# Redesigning a minibinder for an acyl-CoA thioesterase

Our target was an acyl-CoA thioesterase from Planctomycetota, or possibly one domain of it.

Target sequence: MRRPPQGRYLEHRTHVRVRFQEVDSLQVVWHGHYLSYFEDVRVALGRRYGLRYDDIRNAGLRAPVVHLSCDFLAPARFDDELELRARLFEREEAKIEFHYEVFNVGTAALLATGRTVQVFTDERDELLLTLPPFMCAFYERWRDTMQGSHG

Starting binder: RPLATMVIDFDDDFDRLTLYFRQGDEVRAKRYKVEPADGESPSALVHNPDRLADFLATQPGARDFLLAR

Co-folded model of the target and the binder:
């Protein structure tokens, strides 16, 4: 098994119920829909802590996704209730790193894990190489709320 | 060991993504151009990650590419 990610993080959880249109002919969730699950909980975390798309844009930044991965450990099926967990890890590099877990509420099984990485650009799409002041202030604002250890 | 693994990487210009899917011992890859809607910049998808799942769901062959078999 992969090592758990290290560092301090902010966490958020949401719940969704698997809909009929999300399953394939074998009655399991199509793997691409996990992107939507990750997006739902990432957006909810961003709303909770002030890291929505508009917050980043209003700071004069863009934060494109450059990498996404998902490991599928067990299937989700129609009408399952899922708990989605996102953790935003504090990083010194000029990136945003999220880790995700998807649990089946009824069975308590871990169904999938995921990771996304975003980088920062300015409004002209020029890559930023150092952590923007906006992100520094964001981490400082939530320091006492963060879980985990600095290392 | 996971049953399957999906990886998506965007290129440096943000106008193409590569989708990797491993199931069992097989790894397959497919590249897609990221084409903007009318009036949008080419980078709009990558700068609004809430649209990625919808984008992939509409791409030719992506639904079959990611089916569990």
């Amino acid at each position: 098994m992969r090592r758990p990610p290290q560092g301090r993080y902010l966490e958020h959880r949401t719940h969704v119920r698997v809909r009929f249109q999300e399953v394939d002919s074998l009655q399991v969730v199509w793997h691409g829909h996990y992107l939507s699950y990750f997006e739902d909980v990432r957006v909810a975390l961003g709303r909770r802590y002030g890291l929505r798309y508009d917050d980043i844009r209003n700071a004069g930044l863009r934060a494109p996704v450059v990498h996404l991965s998902c490991d599928f450990l067990a299937p989700a099926r129609f009408d399952d209730e899922l708990e989605l967990r996102a953790r935003l890890f504090e990083r010194e590099e000029a990136k945003i790193e999220f880790h995700y877990e998807v649990f089946n509420v009824g069975t308590a099984a871990l169904l999938a894990t995921g990771r996304t990485v975003q980088v920062f650009t300015d409004e002209r799409d020029e890559l930023l190489l150092t952590l923007p002041p906006f992100m520094c202030a964001f981490y400082e604002r939530w320091r006492d709320t963060m879980q985990g250890s600095h290392g | 060991r996971p049953l399957a693994t999906m990886v998506i990487d965007f290129d440096d210009d943000f106008d193409r993504l590569t989708l990797y899917f491993r199931q069992g011992d097989e790894v397959r890859a497919k590249r897609y151009k990221v084409e903007p809607a009318d009036g949008e910049s080419p980078s709009a998808l990558v700068h609004n990650p809430d649209r990625l799942a919808d984008f992939l769901a509409t791409q030719p062959g992506a639904r079959d590419f990611l089916l569990a078999r």

Every structure and effect you will meet here was predicted by a model, and none was tested at the bench.

## Phe10 to Asn, Leu67 to Val

We began by changing the binder's phenylalanine 10 to asparagine and leucine 67 to valine, and predicted affinity fell sharply. Phe10, in the first strand, had rested against target Val66 and shared a backbone hydrogen bond with it, while loop residue Leu67 had touched target Asp24. The mutant could not be placed reliably. Losing a hydrophobic ring beside a valine was a plausible cause, but either mutation could have contributed.

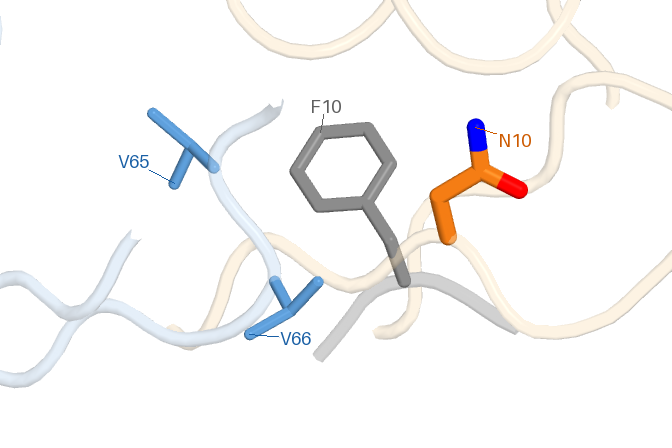
Phenylalanine 10 to asparagine, overlaid on the earlier pose by target Val65 and Val66, with old side chains gray, new ones orange and target residues blue. In every panel, a dashed line is a polar contact in that particular model; the text counts only contacts that most of the models share.

## Leu52 to Arg, Leu66 to Ile

With leucine 52 to arginine and leucine 66 to isoleucine, the modelled interface deteriorated badly, leaving no trustworthy pose. Binder Leu52, in the second helix, had met target Leu35; binder Leu66, in the third, had met Trp30 and hydrogen-bonded to His31 through backbone. I suspect a charge suited the greasy Leu35 poorly, although isoleucine is also less comfortable than leucine in a helix.

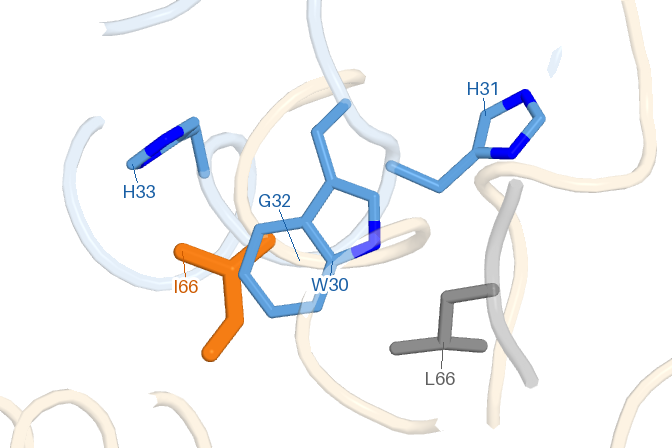
Leucine 66 to isoleucine, overlaid on the earlier pose near target Trp30 and His31.

## Ala4 to Glu, Asp9 to Ala, Ser43 to Arg

Alanine 4 to glutamate, aspartate 9 to alanine and serine 43 to arginine were together expected to hurt greatly. The binder's Ala4 had paired with target Phe72, its Asp9 had hydrogen-bonded to His67, and its Ser43, in the first helix, had grazed Arg62 and Asp125. No convincing arrangement emerged, so we could not separate the three.

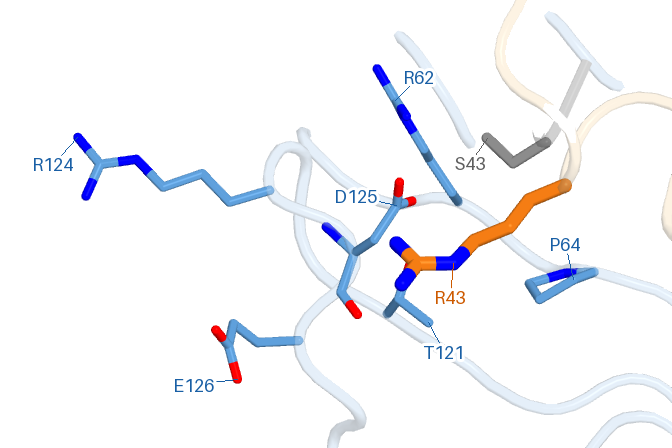
Serine 43 to arginine, overlaid on the earlier pose near target Arg62, Pro64 and Asp125.

## Phe10 to Pro, Asn48 to Tyr

Predicted affinity also fell with phenylalanine 10 to proline and asparagine 48 to tyrosine. The binder's new loop tyrosine leaned on target Tyr53, which asparagine had only brushed. Pro10 still touched target Val66, but their backbone hydrogen bond vanished. Proline has no amide hydrogen to donate, and that loss probably outweighed the added contact.

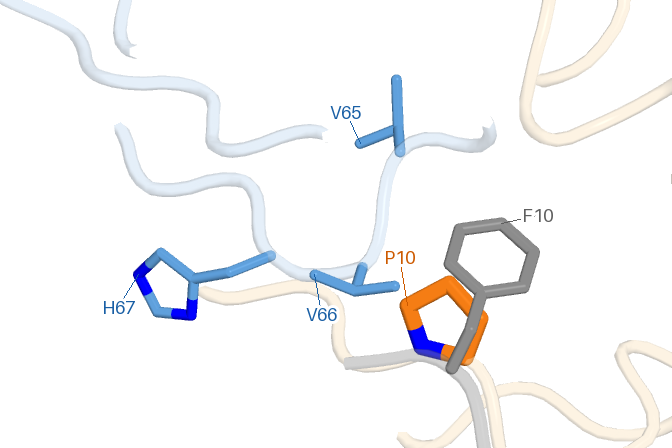
Phenylalanine 10 to proline, beside target Val65, Val66 and His67.

## Thr5 to Leu, His47 to Gln

Next came threonine 5 to leucine and histidine 47 to glutamine, and the modelled interface deteriorated severely. Binder Thr5 had hydrogen-bonded to target Asp71, something a leucine side chain cannot do. Binder His47, in the first helix, had lain against Arg62 and Pro64 and hydrogen-bonded to Asp125. Without a dependable pose, the blame stayed unassigned.

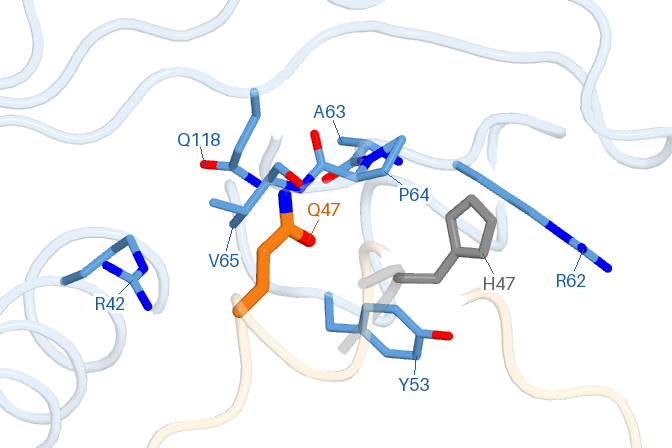
Histidine 47 to glutamine, overlaid on the earlier pose near target Arg62, Ala63 and Pro64.

## Ala4 to Gln, Val7 to Ile

Alanine 4 to glutamine with valine 7 to isoleucine brought a steep fall in predicted affinity. Yet binder Gln4 kept both the backbone bond and the contact with target Phe72, and Ile7 skimmed His67, Leu68 and Ser69 just as valine had. The contacts did not explain this one.

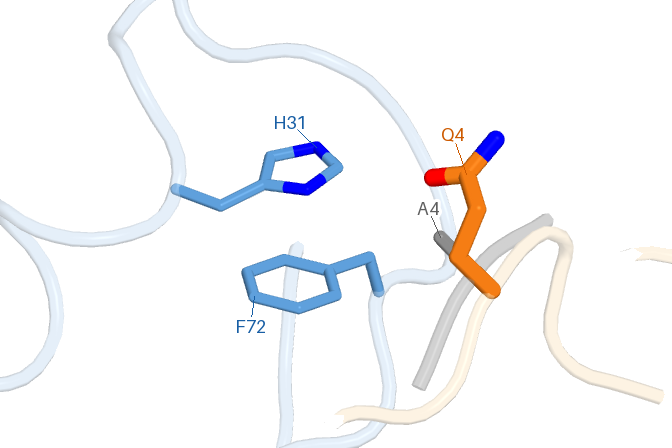
Alanine 4 to glutamine, beside target His31 and Phe72.

## Pro49 to Leu

When we changed proline 49 to leucine, the modelled interface improved. In the binder's second helix, proline had hardly reached target Glu39 and Arg42. Leucine nestled against Leu35, Phe38, Glu39 and Leu68, and made a backbone hydrogen bond to Glu39. A longer hydrophobic side chain apparently filled underused space, and replacing proline also freed an amide hydrogen. This became the best design so far.

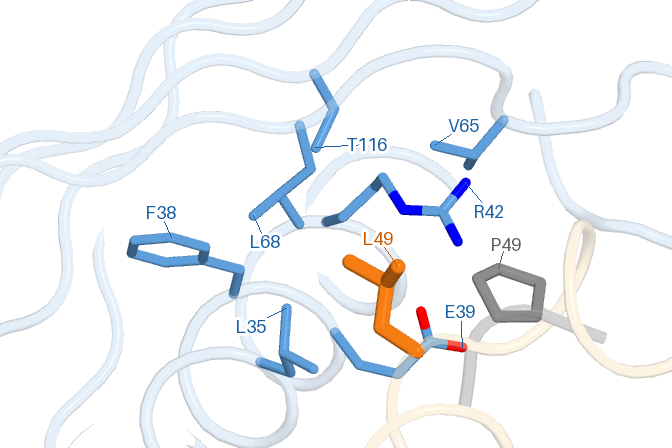
Proline 49 to leucine among target Leu35, Phe38, Glu39 and Leu68, with the old binder overlaid on the new pose.

## His47 to Gln, Ala53 to Ser

On that background, histidine 47 to glutamine and alanine 53 to serine raised predicted affinity. Binder Gln47 kept histidine's contacts and added a hydrogen bond to the backbone of target Ala63. Ser53, in the second helix, stayed against target Leu35 and bonded to the backbone of Gly32. Either new bond could have helped, and we carried both mutations forward. Notice that this glutamine had fared badly before, perhaps because Leu5 accompanied it or Leu49 was absent.

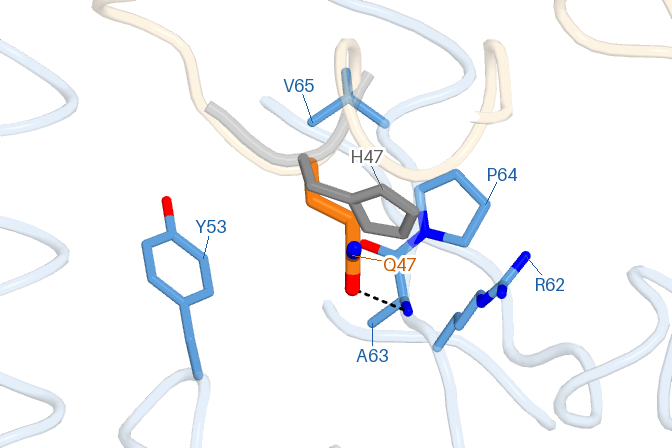
Histidine 47 to glutamine, beside target Tyr53, Arg62, Ala63 and Pro64.

## Ala4 to Glu, Asp50 to Glu

Alanine 4 to glutamate plus aspartate 50 to glutamate was expected to hurt considerably. The binder shifted, neither glutamate held a lasting contact, and the start of its first strand came away from target Asp71, Phe72 and Leu73. Binder Asp50 had hydrogen-bonded to target Ser36 despite the like charges of Glu39 and Asp40 nearby. Both sites may have lacked room for a longer acid.

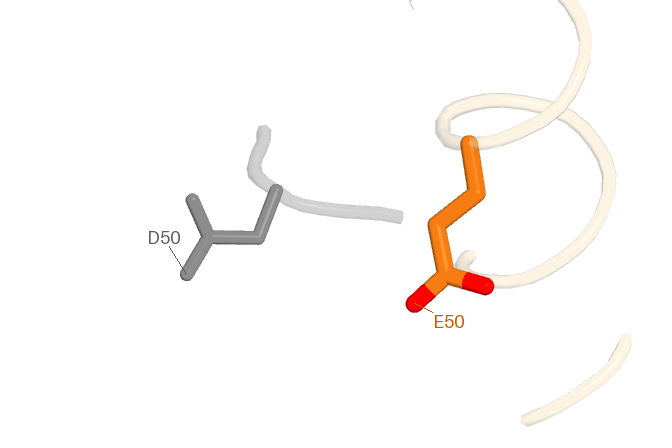
Aspartate 50 to glutamate, with the old binder overlaid on the new pose and no target residue near enough to draw.

## Phe10 to Tyr, Leu67 to Ile, Ala68 to Val

We then tried phenylalanine 10 to tyrosine, leucine 67 to isoleucine and alanine 68 to valine. Predicted affinity plunged, and the binder's placement became uncertain. Its Phe10 had lain against target Val65 and Val66, whereas its residues 67 and 68 had only fringed the area around His31. Tyrosine's hydroxyl might have been unwelcome beside those valines, but nothing isolated it.

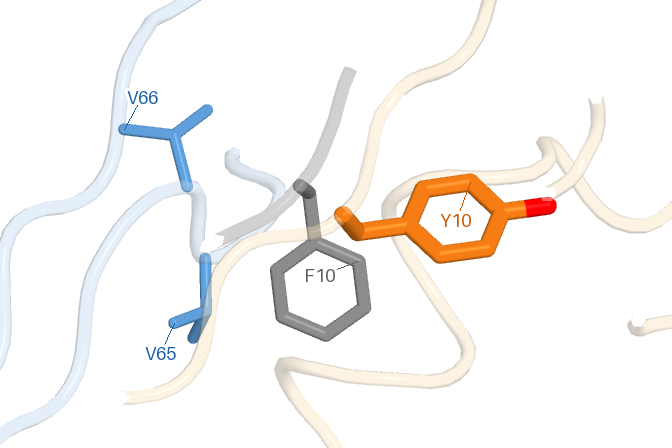
Phenylalanine 10 to tyrosine, overlaid on the earlier pose by target Val65 and Val66.

## Arg1 to Glu, Ala68 to Val

Arginine 1 to glutamate with alanine 68 to valine left the modelled interface about as good as before. The larger Val68 settled against target His31, but binder residue 1 lost its faint touch on Leu73, and binder Ala4 stopped resting on Phe72. Small gains and losses may have cancelled. We kept neither mutation.

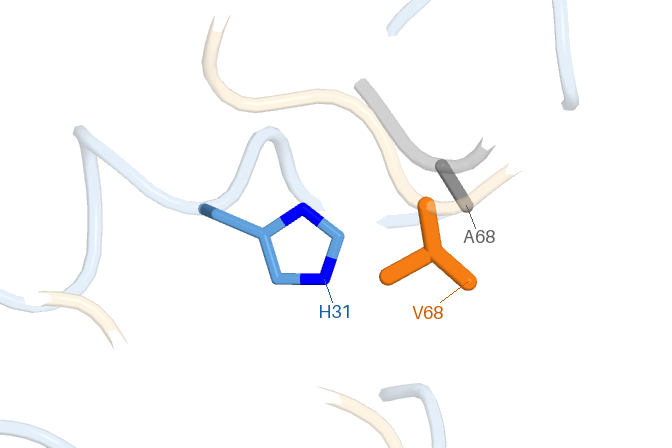
Alanine 68 to valine, beside target His31.

## Met6 to Asp, Phe14 to Ile, Leu67 to Tyr

Methionine 6 to aspartate, phenylalanine 14 to isoleucine and leucine 67 to tyrosine made the modelled interface deteriorate drastically, with no credible pose. Binder Met6 had touched target Leu35 and Phe72, and loop residue Phe14 had covered Pro64, Val66, Val119 and Thr121; Leu67 had been peripheral. A charge at one hydrophobic patch and a smaller side chain at the other were both likely liabilities.

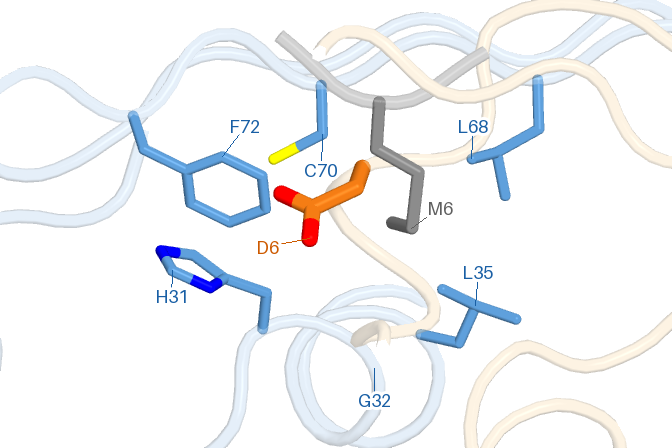
Methionine 6 to aspartate, overlaid on the earlier pose near target Leu35, Cys70 and Phe72.

## Pro2 to Met, Ile8 to Val, Asp9 to Pro

For proline 2 to methionine, isoleucine 8 to valine and aspartate 9 to proline, predicted affinity fell a long way. Binder Val8 preserved the pairing with target Leu68. However, Pro9 lost the hydrogen bond to His67, Met2 gave up the contact with Asp71, and binder Leu3 let go of Phe72 and Leu73. The strand seemed to loosen at both ends.

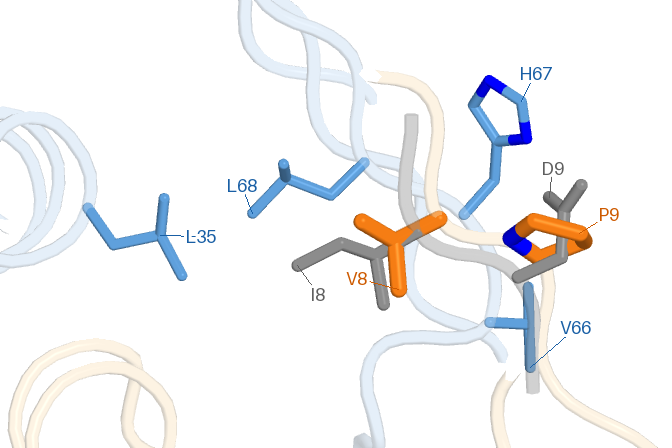
Isoleucine 8 to valine and aspartate 9 to proline, near target Val66, His67 and Leu68.

## Met6 to Thr, Ser43 to Leu, Ala57 to Ile

Combining methionine 6 to threonine, serine 43 to leucine and alanine 57 to isoleucine was expected to hurt substantially. Binder Thr6 kept the backbone bond with target Cys70 but no longer reached Leu35 or Phe72. Leu43 could not reproduce serine's hydrogen bonds to target Arg62 and Asp125, while Ile57 touched Trp30 as alanine had. Positions 6 and 43 were therefore my main suspects.

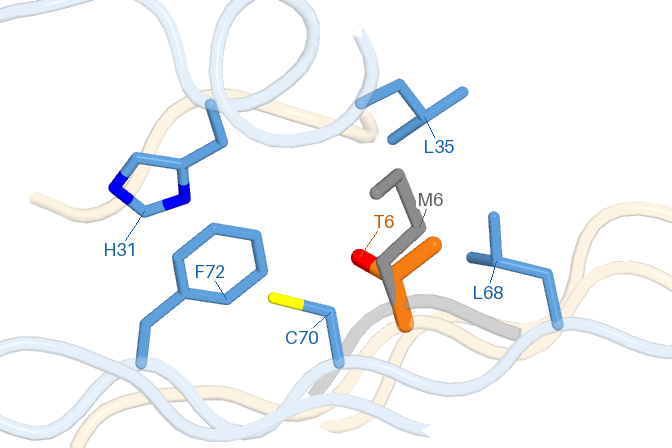
Methionine 6 to threonine, near target Leu35, Cys70 and Phe72.

## Leu52 to Ile

Leucine 52 to isoleucine, on its own, left predicted affinity essentially unchanged. Isoleucine stayed on target Leu35 and also reached Val65, while binder Leu49 traded target Leu68 for Thr116. Either hydrophobic shape seemed acceptable, and the best design so far retained leucine.

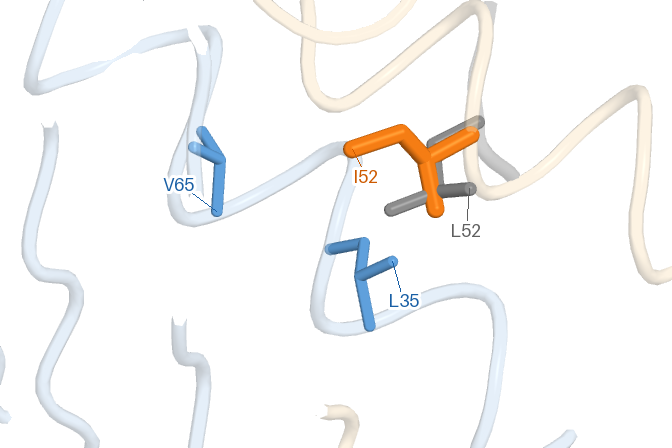
Leucine 52 to isoleucine, beside target Leu35 and Val65.

## Pro2 to Ser, Leu3 to Trp, Leu52 to Lys

Under proline 2 to serine, leucine 3 to tryptophan and leucine 52 to lysine, the modelled interface deteriorated greatly. Binder Ser2 still touched target Asp71, and Trp3 gained contact with Phe72. But Lys52 left target Leu35, the binder moved, and its Phe14 slipped off Pro64 and Thr121. As with arginine earlier, a charge at position 52 was a plausible culprit.

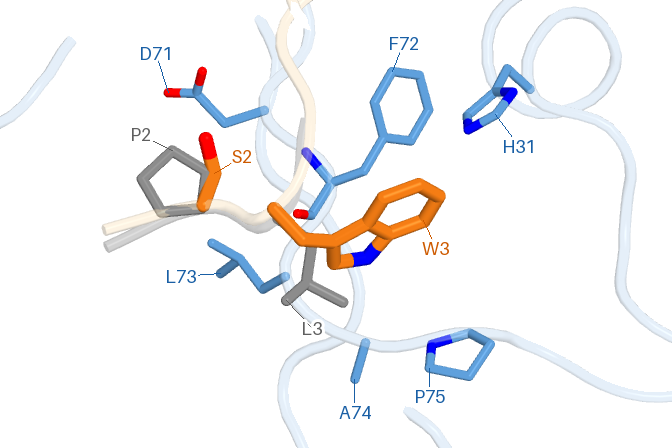
Leucine 3 to tryptophan and proline 2 to serine, near target Asp71, Phe72 and Leu73.

## Lys30 to Glu, Leu52 to Ile, Phe65 to Met

With lysine 30 to glutamate, leucine 52 to isoleucine and phenylalanine 65 to methionine, predicted affinity rose, and we kept all three. Ile52 remained against target Leu35. Binder positions 30, in the third strand, and 65, in the third helix, had no persistent target contact before or after. Elsewhere, binder Pro2 reached target Leu73 and binder Phe21 reached Phe72. Since isoleucine alone had been neutral, the other mutations may have acted indirectly, through the binder's fold.

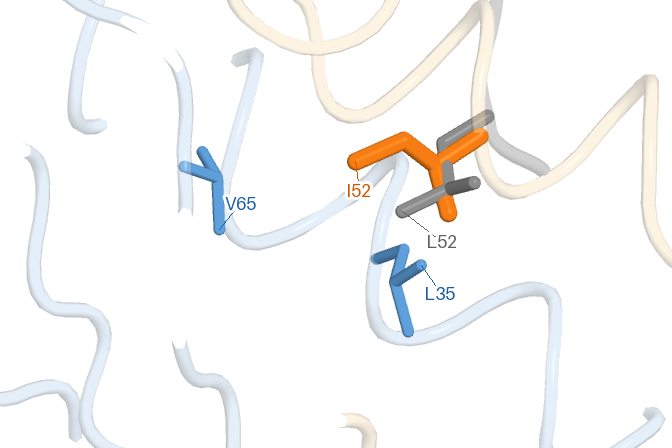
Leucine 52 to isoleucine, with target Leu35 and Val65.

## The overall best design

That mutant was the overall best, carrying Glu30, Gln47, Leu49, Ile52, Ser53 and Met65. Its interface was modelled with confidence and was greatly improved over the start.

Final binder: RPLATMVIDFDDDFDRLTLYFRQGDEVRAERYKVEPADGESPSALVQNLDRISDFLATQPGARDMLLAR

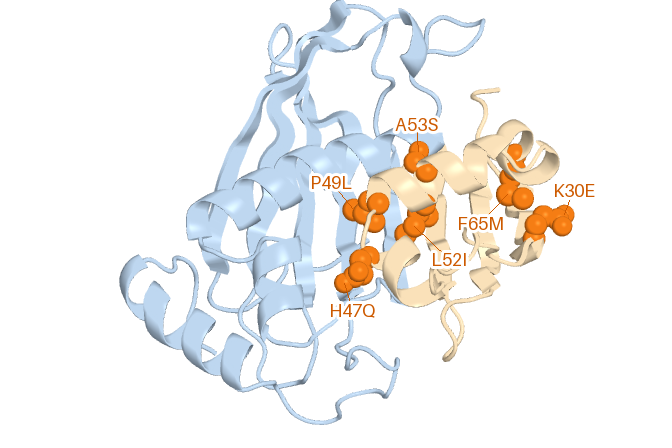
The whole final complex, with the target pale blue, the binder pale orange and side chains that differ from the start as orange spheres.

## What this target wants

So what did the predictions favor? First, they favored an unbroken binder strand pairing with target Val66, Leu68, Cys70 and Phe72. Along it, the best design kept a small Ala4, hydrogen-bonding Thr5 and Asp9, and hydrophobic Met6, Ile8 and Phe10, with Phe14 covering the patch around target Pro64 and Val119.

Second, they favored hydrophobic helix residues around target Leu35: leucine at binder position 49, the only gain traced to a single mutation, and leucine or isoleucine at 52. Around these, the binder's polar Ser43, Gln47 and Ser53 supplied hydrogen bonds, while its Arg63 and Leu66 held the edge at target Trp30.

The predictions disfavored proline at binder positions 9 and 10, longer polar side chains at 4, short polar ones at 6, bulky ones at 43 and positive charge at 52. Those mutations always came with others, so take these warnings as inferences.